Q: One aspartate on the target, a DUF4242 domain-containing protein from Alphaproteobacteria, stands out: in the starting complex, an arginine of the antibody's light chain forms a salt bridge with it. Here are the sequences, with each chain numbered sequentially.
Target: MSFRIEYLKETTCEDSVCHALVSHGKTLEAAEEEAFAGADLAKQRGATGFQIRHLNAVDKIVVIADFNVSRSG
Starting VH and VL: VH: QVQLVESGGGLVKPGGSLRLSCVSSGFTVSDHSMSWVRQAPGGGLEWVANILPGDDETYYVDSVKGRFTSSRDNTKNSLFLQLNSLRAEDTGIYYCTRRKSKEDNWGQGTLVTVSS VL: DVVLTQSPLSLPVILGQPASISCRSSQSLVANYGNSALNWFQQRPGQSPRRLIYKVSNRASGVPERFSGSGSGTDFTLEISRVEAEDVGIYYCMQTIQRPITFGQGTKVEIK

Computed backbone of the complex, before any changes:
């Protein structure tokens, strides 16, 4: 499985991508961890959060998260 | 203030080519995801292409894959759409956009007419 | 592809009265942590489209309070509480959950 992490200036707008990468993780949970780990660098580009797409024929968005989302929730 | 100005549309025969330009001001085009959206005669909107920042990855609707190519020139703060192997169904007004949830930016559009 | 079906396609309205447009999606538009990725656009005659609503119910900048969105999952509604003459135009729903991004067919709003 492959996931694309897209860092967003506004998590309310899917087109606000300021930086993107294909995740090294093979699970959605691993891709989420990678996305949060990249937050400090992404914030330098103005990012406030990210979305994750499942890379398949349809590239469906499966996660939208602010950097300040509760880690326990 | 943000402006987007499209140009390069015109009348072309089926099988022909056009190159559309979108000159941008008020923001740095390389920092943003940019899109092309077209509107057929009589209405109907279709997302055509998207170009992402970073490695400039591009995405297309299936009907234009292999025929259209989106690119950007950061020295001119401009976005381009190369239209090849044009068909009558490609006729429409082509908009470039920078989308934001609270404030969209759209150009005025440029007309592409594909007719024998 | 996600198919968005709008109803009605033509909507004659009376000034000062409410109006409502439906958008039905062939697939769920929900993502984790977020609301549905459903948007509404307005295109006045002779103008480029503009966003009215994002994420189902949030008004874009400069959009009057008479516009509101609601719905979830696959069924969505745009409402105009009191129609004004400037509300004439074509209204589109649009989904962004998966590629390709798709629009509804459009609903033409015109004054009776």
């Amino acid at each position: 499985m492959s996931f694309r992490i897209e860092y967003l200036k506004e998590t309310t707008c899917e087109d606000s991508v300021c930086h993107a990468l294909v995740s090294h993780g093979k699970t959605l949970e691993a891709a989420e961890e990678e996305a949060f780990a990249g937050a400090d660098l992404a914030k330098q580009r103005g990012a406030t959060g990210f979305q994750i797409r499942h890379l398949n024929a349809v590239d469906k968005i499966v996660v939208i998260a602010d950097f300040n989302v509760s880690r326990s929730g | 203030q943000v402006q987007l100005v499209e140009s390069g549309g015109g009348l072309v025969k089926p099988g022909g080519s056009l190159r559309l330009s979108c000159v941008s001001s008020g923001f740095t085009v390389s920092d943003h995801s940019m899109s092309w959206v077209r509107q057929a005669p009589g209405g109907g909107l279709e997302w055509v292409a998207n170009i992402l920042p970073g490695d400039d990855e591009t995405y297309y609707v299936d009907s234009v894959k292999g025929r259209f190519t989106s690119s950007r020139d950061n020295t001119k703060n401009s976005l381009f759409l190369q239209l090849n192997s044009l068909r009558a169904e490609d006729t429409g007004i082509y908009y470039c956009t920078r989308r934001k949830s609270k404030e969209d930016n759209w150009g005025q559009g440029t007309l592409v007419t594909v007719s024998s | 592809d996600v198919v968005l079906t709008q109803s009605p396609l033509s909507l004659p309205v009376i000034l000062g009265q409410p109006a409502s447009i439906s958008c039905r999606s062939s697939q769920s538009l929900v993502a984790n942590y977020g609301n549905s990725a459903l948007n509404w656009f307005q295109q006045r005659p002779g103008q480029s489209p503009r966003r009215l609503i994002y994420k189902v119910s949030n008004r874009a900048s400069g959009v009057p309070e008479r516009f509101s969105g609601s719905g979830s999952g696959t069924d969505f509604t745009l409402e105009i509480s009191r129609v004004e003459a400037e509300d004439v135009g074509i209204y589109y729903c649009m989904q962004t959950i998966q590629r390709p991004i798709t629009f509804g067919q459009g609903t033409k709003v015109e004054i009776k």
What surrounds that aspartate?

A: It is D59 of the target, and its partner is VL R99 in CDR-L3. Nearby, VL I97 rests against target K60 and I61, and VL A31, N32 and Y33 of CDR-L1 line the strand from V62 to A65. VH faces a more charged region: E57 pairs with target R4, R99 with D15, and K100 with E10. The structures, and the direction of every change in binding, are computer predictions that no experiment has confirmed.

Q: Take VH L52→I first, in CDR-H2. How does this mutant compare with the parent sequence, which for now is the starting design?

A: It is predicted to be neutral, so the parent sequence stays. L52 only grazes target V17, while I52 sits more firmly against it. Leucine and isoleucine are similar in size and greasiness, which probably explains the small effect.

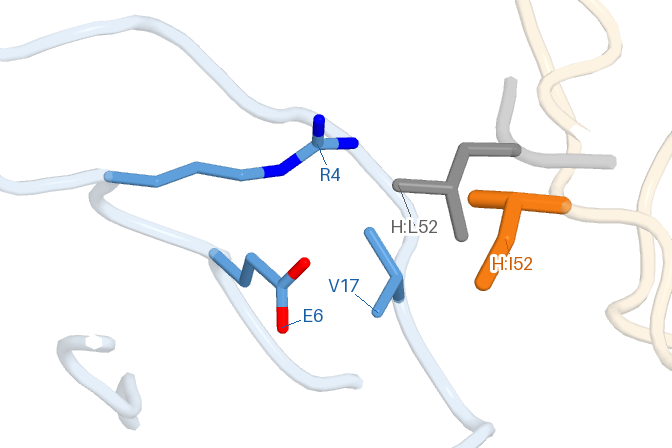
VH L52→I, with the old side chain in gray, the new one in orange and target residues R4, E6 and V17 in blue. Throughout, dashed lines are the polar contacts of just the one model drawn; the discussion ignores those that don't recur across predictions.

Q: What about VH E57→Y, also in CDR-H2, where the glutamate pairs with target R4?

A: This mutant performs on a par with its parent in silico, and the replacement is not kept. The salt bridge gives way to contact between the tyrosine and R4. VH L52 and P53 also gain contacts with the target, while VH S33 and S101 lose theirs with D15 and T12. The gains and losses may roughly cancel.

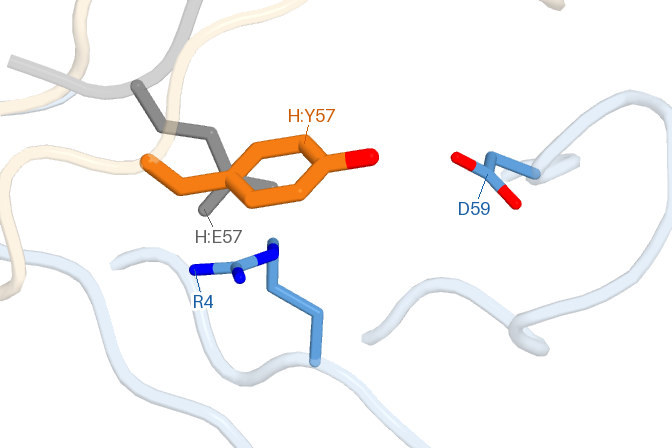
VH E57→Y beside target residues R4 and D59.

Q: In CDR-H1, VH S33 touches target D15. What does S33→T do?

A: No real change in affinity is expected, and the parent sequence stands. T33 keeps the contact with D15, and its side chain adds a hydrogen bond to the D15 backbone. That extra bond brings no predicted gain, and the contacts don't say why.

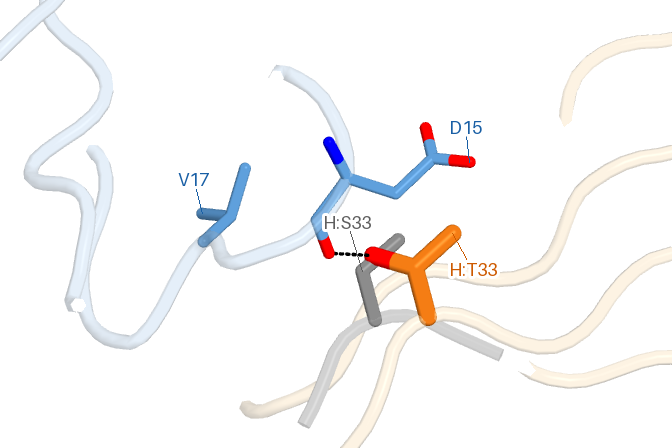
VH S33→T beside target residues D15 and V17.

Q: Now the light chain. VL N32, in CDR-L1, bonds backbone to backbone with target V62 and I64 and lies against V63. How does N32→R fare?

A: The mutant is expected to be a stronger binder, and it becomes the parent sequence. R32 keeps all of those contacts and adds salt bridges with target E29 and E32. The likely reason is charge: a positive side chain now faces two acids.

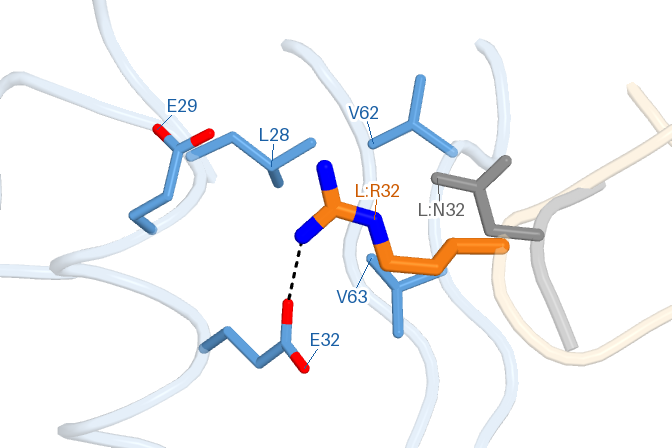
VL N32→R beside target residues L28, E29, E32, V62 and V63.

Q: With R32 in place, does VH L52→I behave differently?

A: It is again predicted to be neutral, and L52 stays. I52 touches target V17, where L52 has no lasting contact. On the light chain, N35 gains contact with target I64 while R32 loses a backbone bond to it. The swap still changes little in shape or polarity, which fits the flat result.

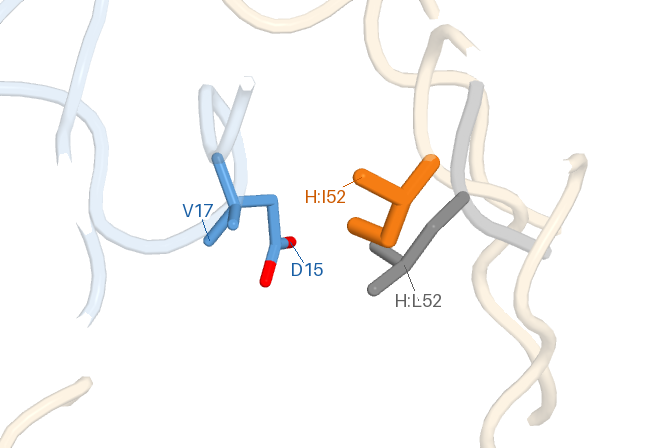
VH L52→I, in the parent carrying VL R32, beside target residues D15 and V17.

Q: VL Y33, in CDR-L1, hydrogen-bonds to target E32 and lies against E32, V63 and A65. What if Y33→N?

A: This replacement is predicted to destabilize the complex, so Y33 remains. N33 only brushes E32 and I64. Asparagine is polar but small and has no ring, so it probably cannot cover the surface that tyrosine covers.

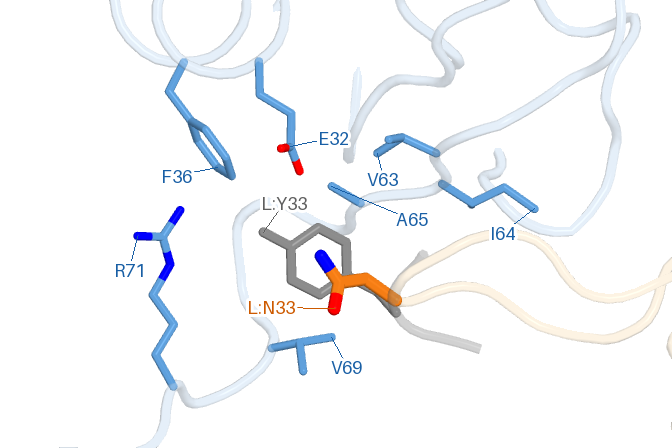
VL Y33→N beside target residues E32, F36, V63, I64, A65, V69 and R71.

Q: And Y33→E at the same position?

A: It is predicted to be strongly deleterious, and the parent sequence is unchanged. The tyrosine's contacts disappear and E33 sits close to target E32. Neighbouring VL A31 and R32 also lose contacts, although N35 gains one with I64. Two negative charges side by side, with the ring gone, are a probable cause.

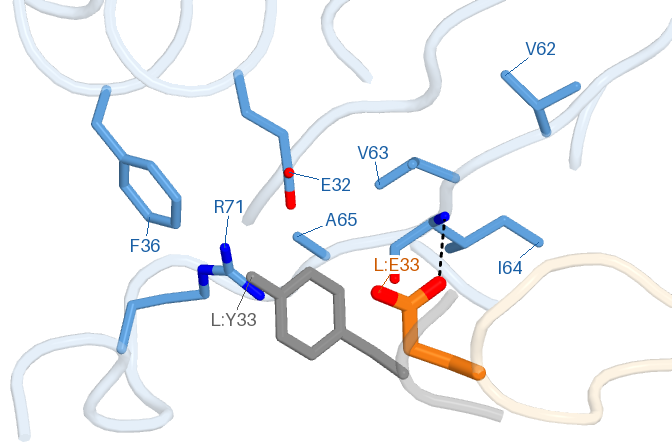
VL Y33→E beside target residues E32, F36, V62, V63, I64, A65 and R71.

Q: VL A37, at the far end of CDR-L1, has no lasting contact with the target. What does A37→L do?

A: It outperforms its parent in silico and is carried forward with R32. L37 reaches target I61 and I64. VL N35 also gains contact with I64, including a side-chain hydrogen bond to its backbone, while R32 loses one backbone bond there. The larger greasy side chain presumably suits the two isoleucines.

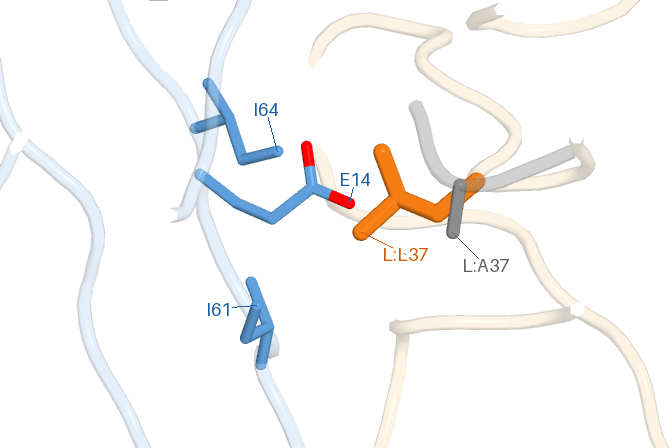
VL A37→L beside target residues E14, I61 and I64.

Q: The parent sequence now has VL R32 and L37. Does VH L52→I matter here?

A: Its predicted effect is still neutral, and the replacement is left out. L52 merely skims target R4, whereas I52 settles against V17. One small aliphatic contact seems to trade for another of little consequence.

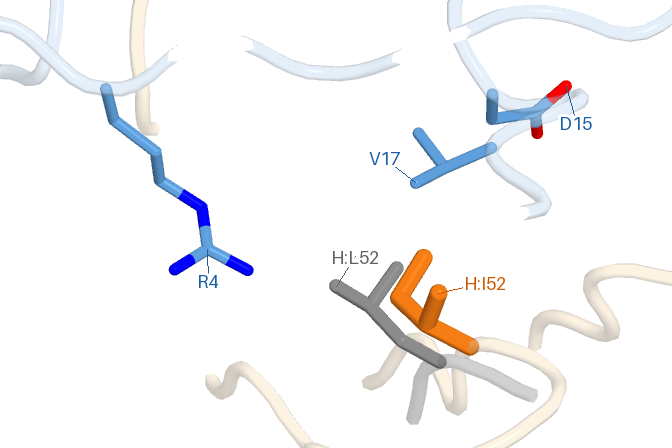
VH L52→I, in the parent carrying VL R32 and L37, beside target residues R4, D15 and V17.

Q: VH Y59, in CDR-H2, lies at the margin, just reaching target R4 and D59. How does Y59→L do?

A: The mutant is expected to be a weaker binder, so Y59 stays. L59 makes no lasting contact with the target. Y59 has so little contact to lose that the modelled interface does not fully explain the drop.

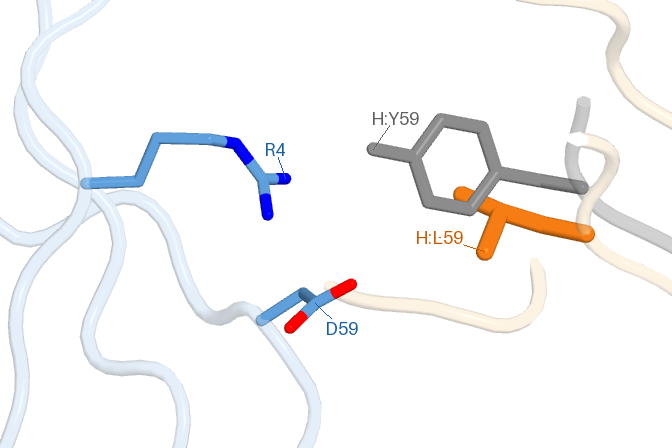
VH Y59→L beside target residues R4 and D59.

Q: VH D31, in CDR-H1, makes no lasting contact with the target. What about D31→E?

A: It is predicted to neither enhance nor reduce affinity, and D31 is retained. E31 has no lasting contact either, and the negative charge is preserved. The model does lose the salt bridge between VH E57 and target R4, yet the prediction hardly moves.

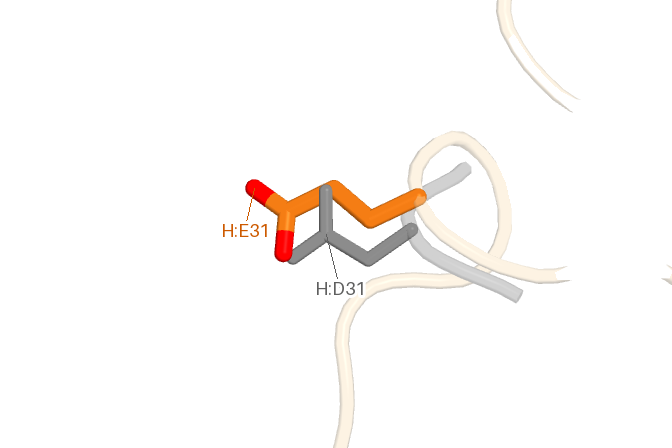
VH D31→E, with no target residue close enough to be drawn.

Q: VL A31, in CDR-L1, rests against target V63 and I64. Is A31→V any different?

A: It is predicted to be neutral, and the parent sequence stays. V31 touches I61, V62 and I64, but VL N35 loses its contacts with I64. The extra greasy contact may be offset by that loss.

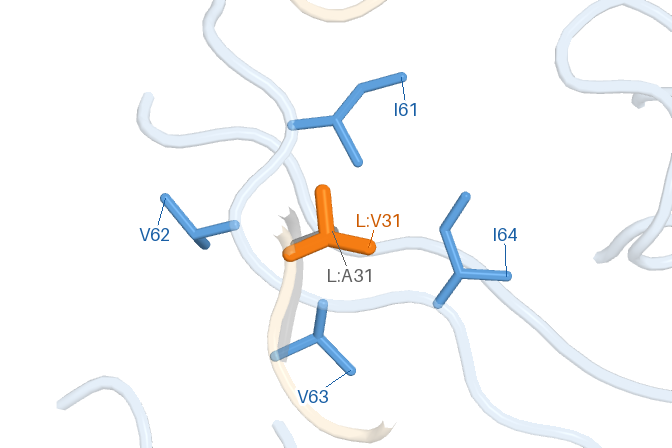
VL A31→V beside target residues I61, V62, V63 and I64.

Q: Back to VL Y33, which now also reaches target V69 and R71. What if only its hydroxyl goes, as in Y33→F?

A: The mutant underperforms in silico, and Y33 is kept. F33 keeps contact with V63 but loses the hydrogen bond to E32 and the other contacts, and VL N35 loses its bond to the I64 backbone. The ring alone appears insufficient; phenylalanine cannot make tyrosine's hydrogen bond.

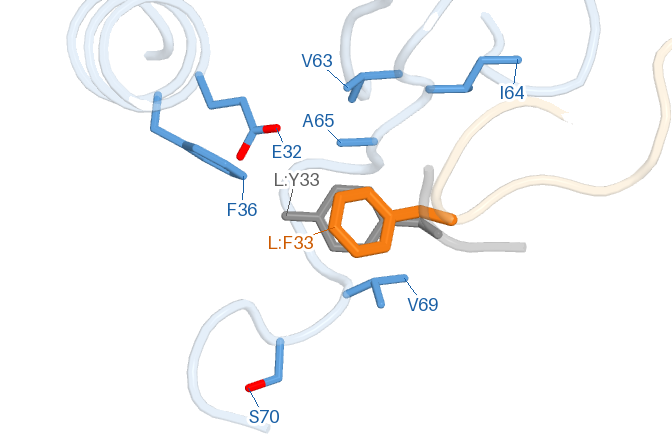
VL Y33→F beside target residues E32, F36, V63, I64, A65, V69 and S70.

Q: VL Y54 is a framework residue lying against target T12. How does Y54→N compare?

A: The two are predicted to be equivalent, so the parent sequence is unchanged. N54 swaps the tyrosine's contact for a side-chain hydrogen bond to the T12 backbone, and VH S33 and L52 gain contacts with D15. A polar contact seems able to stand in for the ring here.

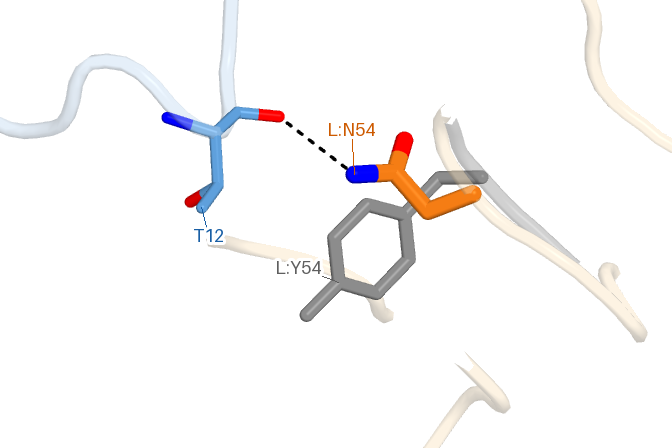
VL Y54→N beside target residue T12.

Q: VH G54, in CDR-H2, has no side chain and no lasting contact with the target. What does G54→I do?

A: This replacement is predicted to stabilize the complex, and it joins VL R32 and L37 in the parent sequence. I54 lies against target V17, C18, H19 and A20. The likely benefit is a greasy side chain covering a largely nonpolar patch that glycine leaves bare.

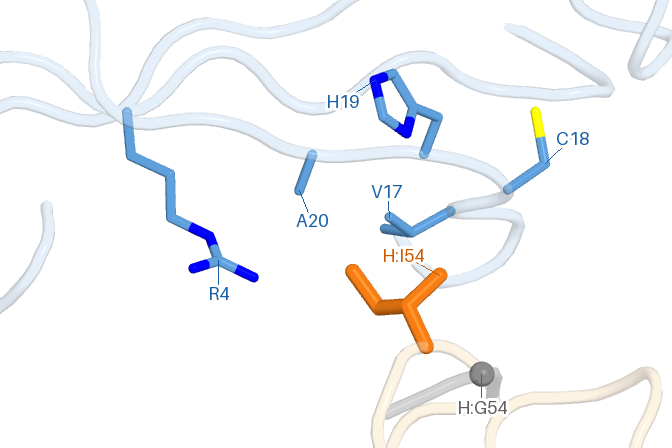
VH G54→I beside target residues R4, V17, C18, H19 and A20.

Q: Then the arginine from the opening, VL R99. It pairs with target D59 and bonds to the V58 backbone, though it sits near the like-charged R53. What about R99→P?

A: A large loss of affinity is expected, and R99 stays. P99 still touches D59, but the salt bridge and the backbone bond to V58 are gone. Proline has neither the charge for the first nor the backbone N–H that such a bond may need.

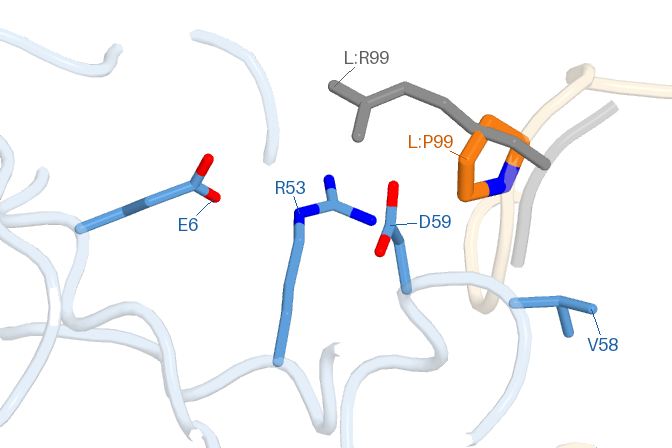
VL R99→P beside target residues E6, R53, V58 and D59.

Q: Finally, what if VL R32→N restores the original residue in the current parent sequence?

A: It is predicted to be neutral, so R32 remains. N32 gives up the salt bridge with target E32 but keeps the contact with V63 and bonds through its backbone to both V62 and I64. The advantage predicted for arginine earlier does not reappear here, so its value is uncertain.

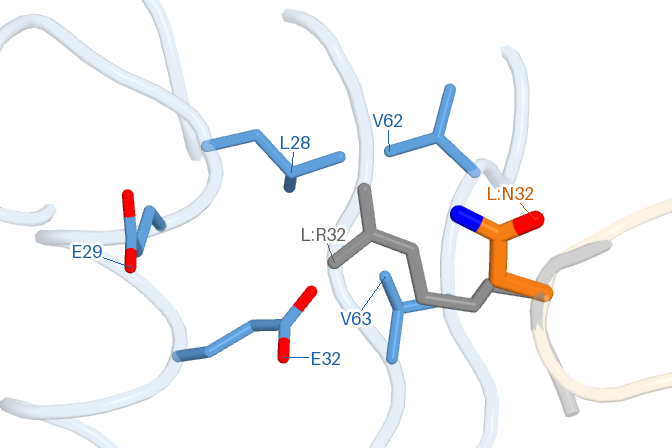
VL R32→N beside target residues L28, E29, E32, V62 and V63.

Q: Which design comes out best?

A: The one carrying VL N32→R, VL A37→L and VH G54→I, which is predicted to bind far better than the starting design.
Final VH and VL: VH: QVQLVESGGGLVKPGGSLRLSCVSSGFTVSDHSMSWVRQAPGGGLEWVANILPIDDETYYVDSVKGRFTSSRDNTKNSLFLQLNSLRAEDTGIYYCTRRKSKEDNWGQGTLVTVSS VL: DVVLTQSPLSLPVILGQPASISCRSSQSLVARYGNSLLNWFQQRPGQSPRRLIYKVSNRASGVPERFSGSGSGTDFTLEISRVEAEDVGIYYCMQTIQRPITFGQGTKVEIK

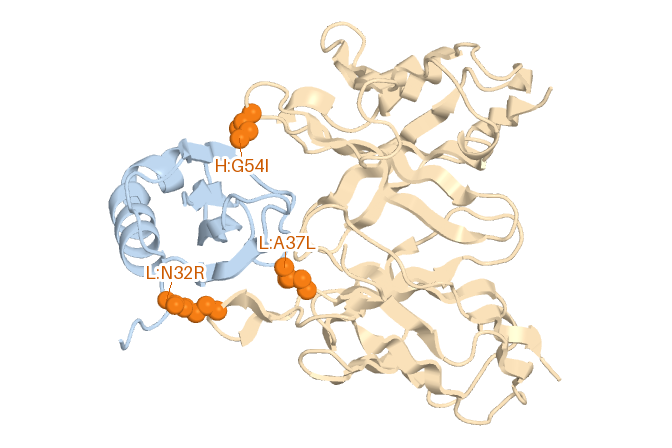
The whole final complex, with the target in pale blue, the binder in pale orange and the side chains that differ from the start as orange spheres.

Q: So what does this target want from a binder?

A: The predictions favor a light chain that follows the target strand from V58 to A65. At VL 33 they favor tyrosine, whose ring and hydroxyl both seem to count: asparagine and phenylalanine are predicted to be worse, and glutamate, beside target E32, much worse. At VL 99 they favor arginine facing D59, and proline is best avoided. At VL 37 a larger greasy side chain suits I61 and I64, although neighbouring contacts shift with it. On the heavy chain, isoleucine at 54 covers the patch from V17 to A20, and tyrosine at 59 is worth keeping for reasons the contacts leave unclear.

Arginine at VL 32 suits the acids at E29 and E32, but its benefit seems to depend on the rest of the design. Other positions look tolerant of the replacements tried: VH 31, 33, 52 and 57, and VL 31 and 54. VH 57 is a useful caution, because swapping its salt bridge with R4 for a tyrosine contact is predicted to cost little. A charged pair in a model is not always one the binding depends on.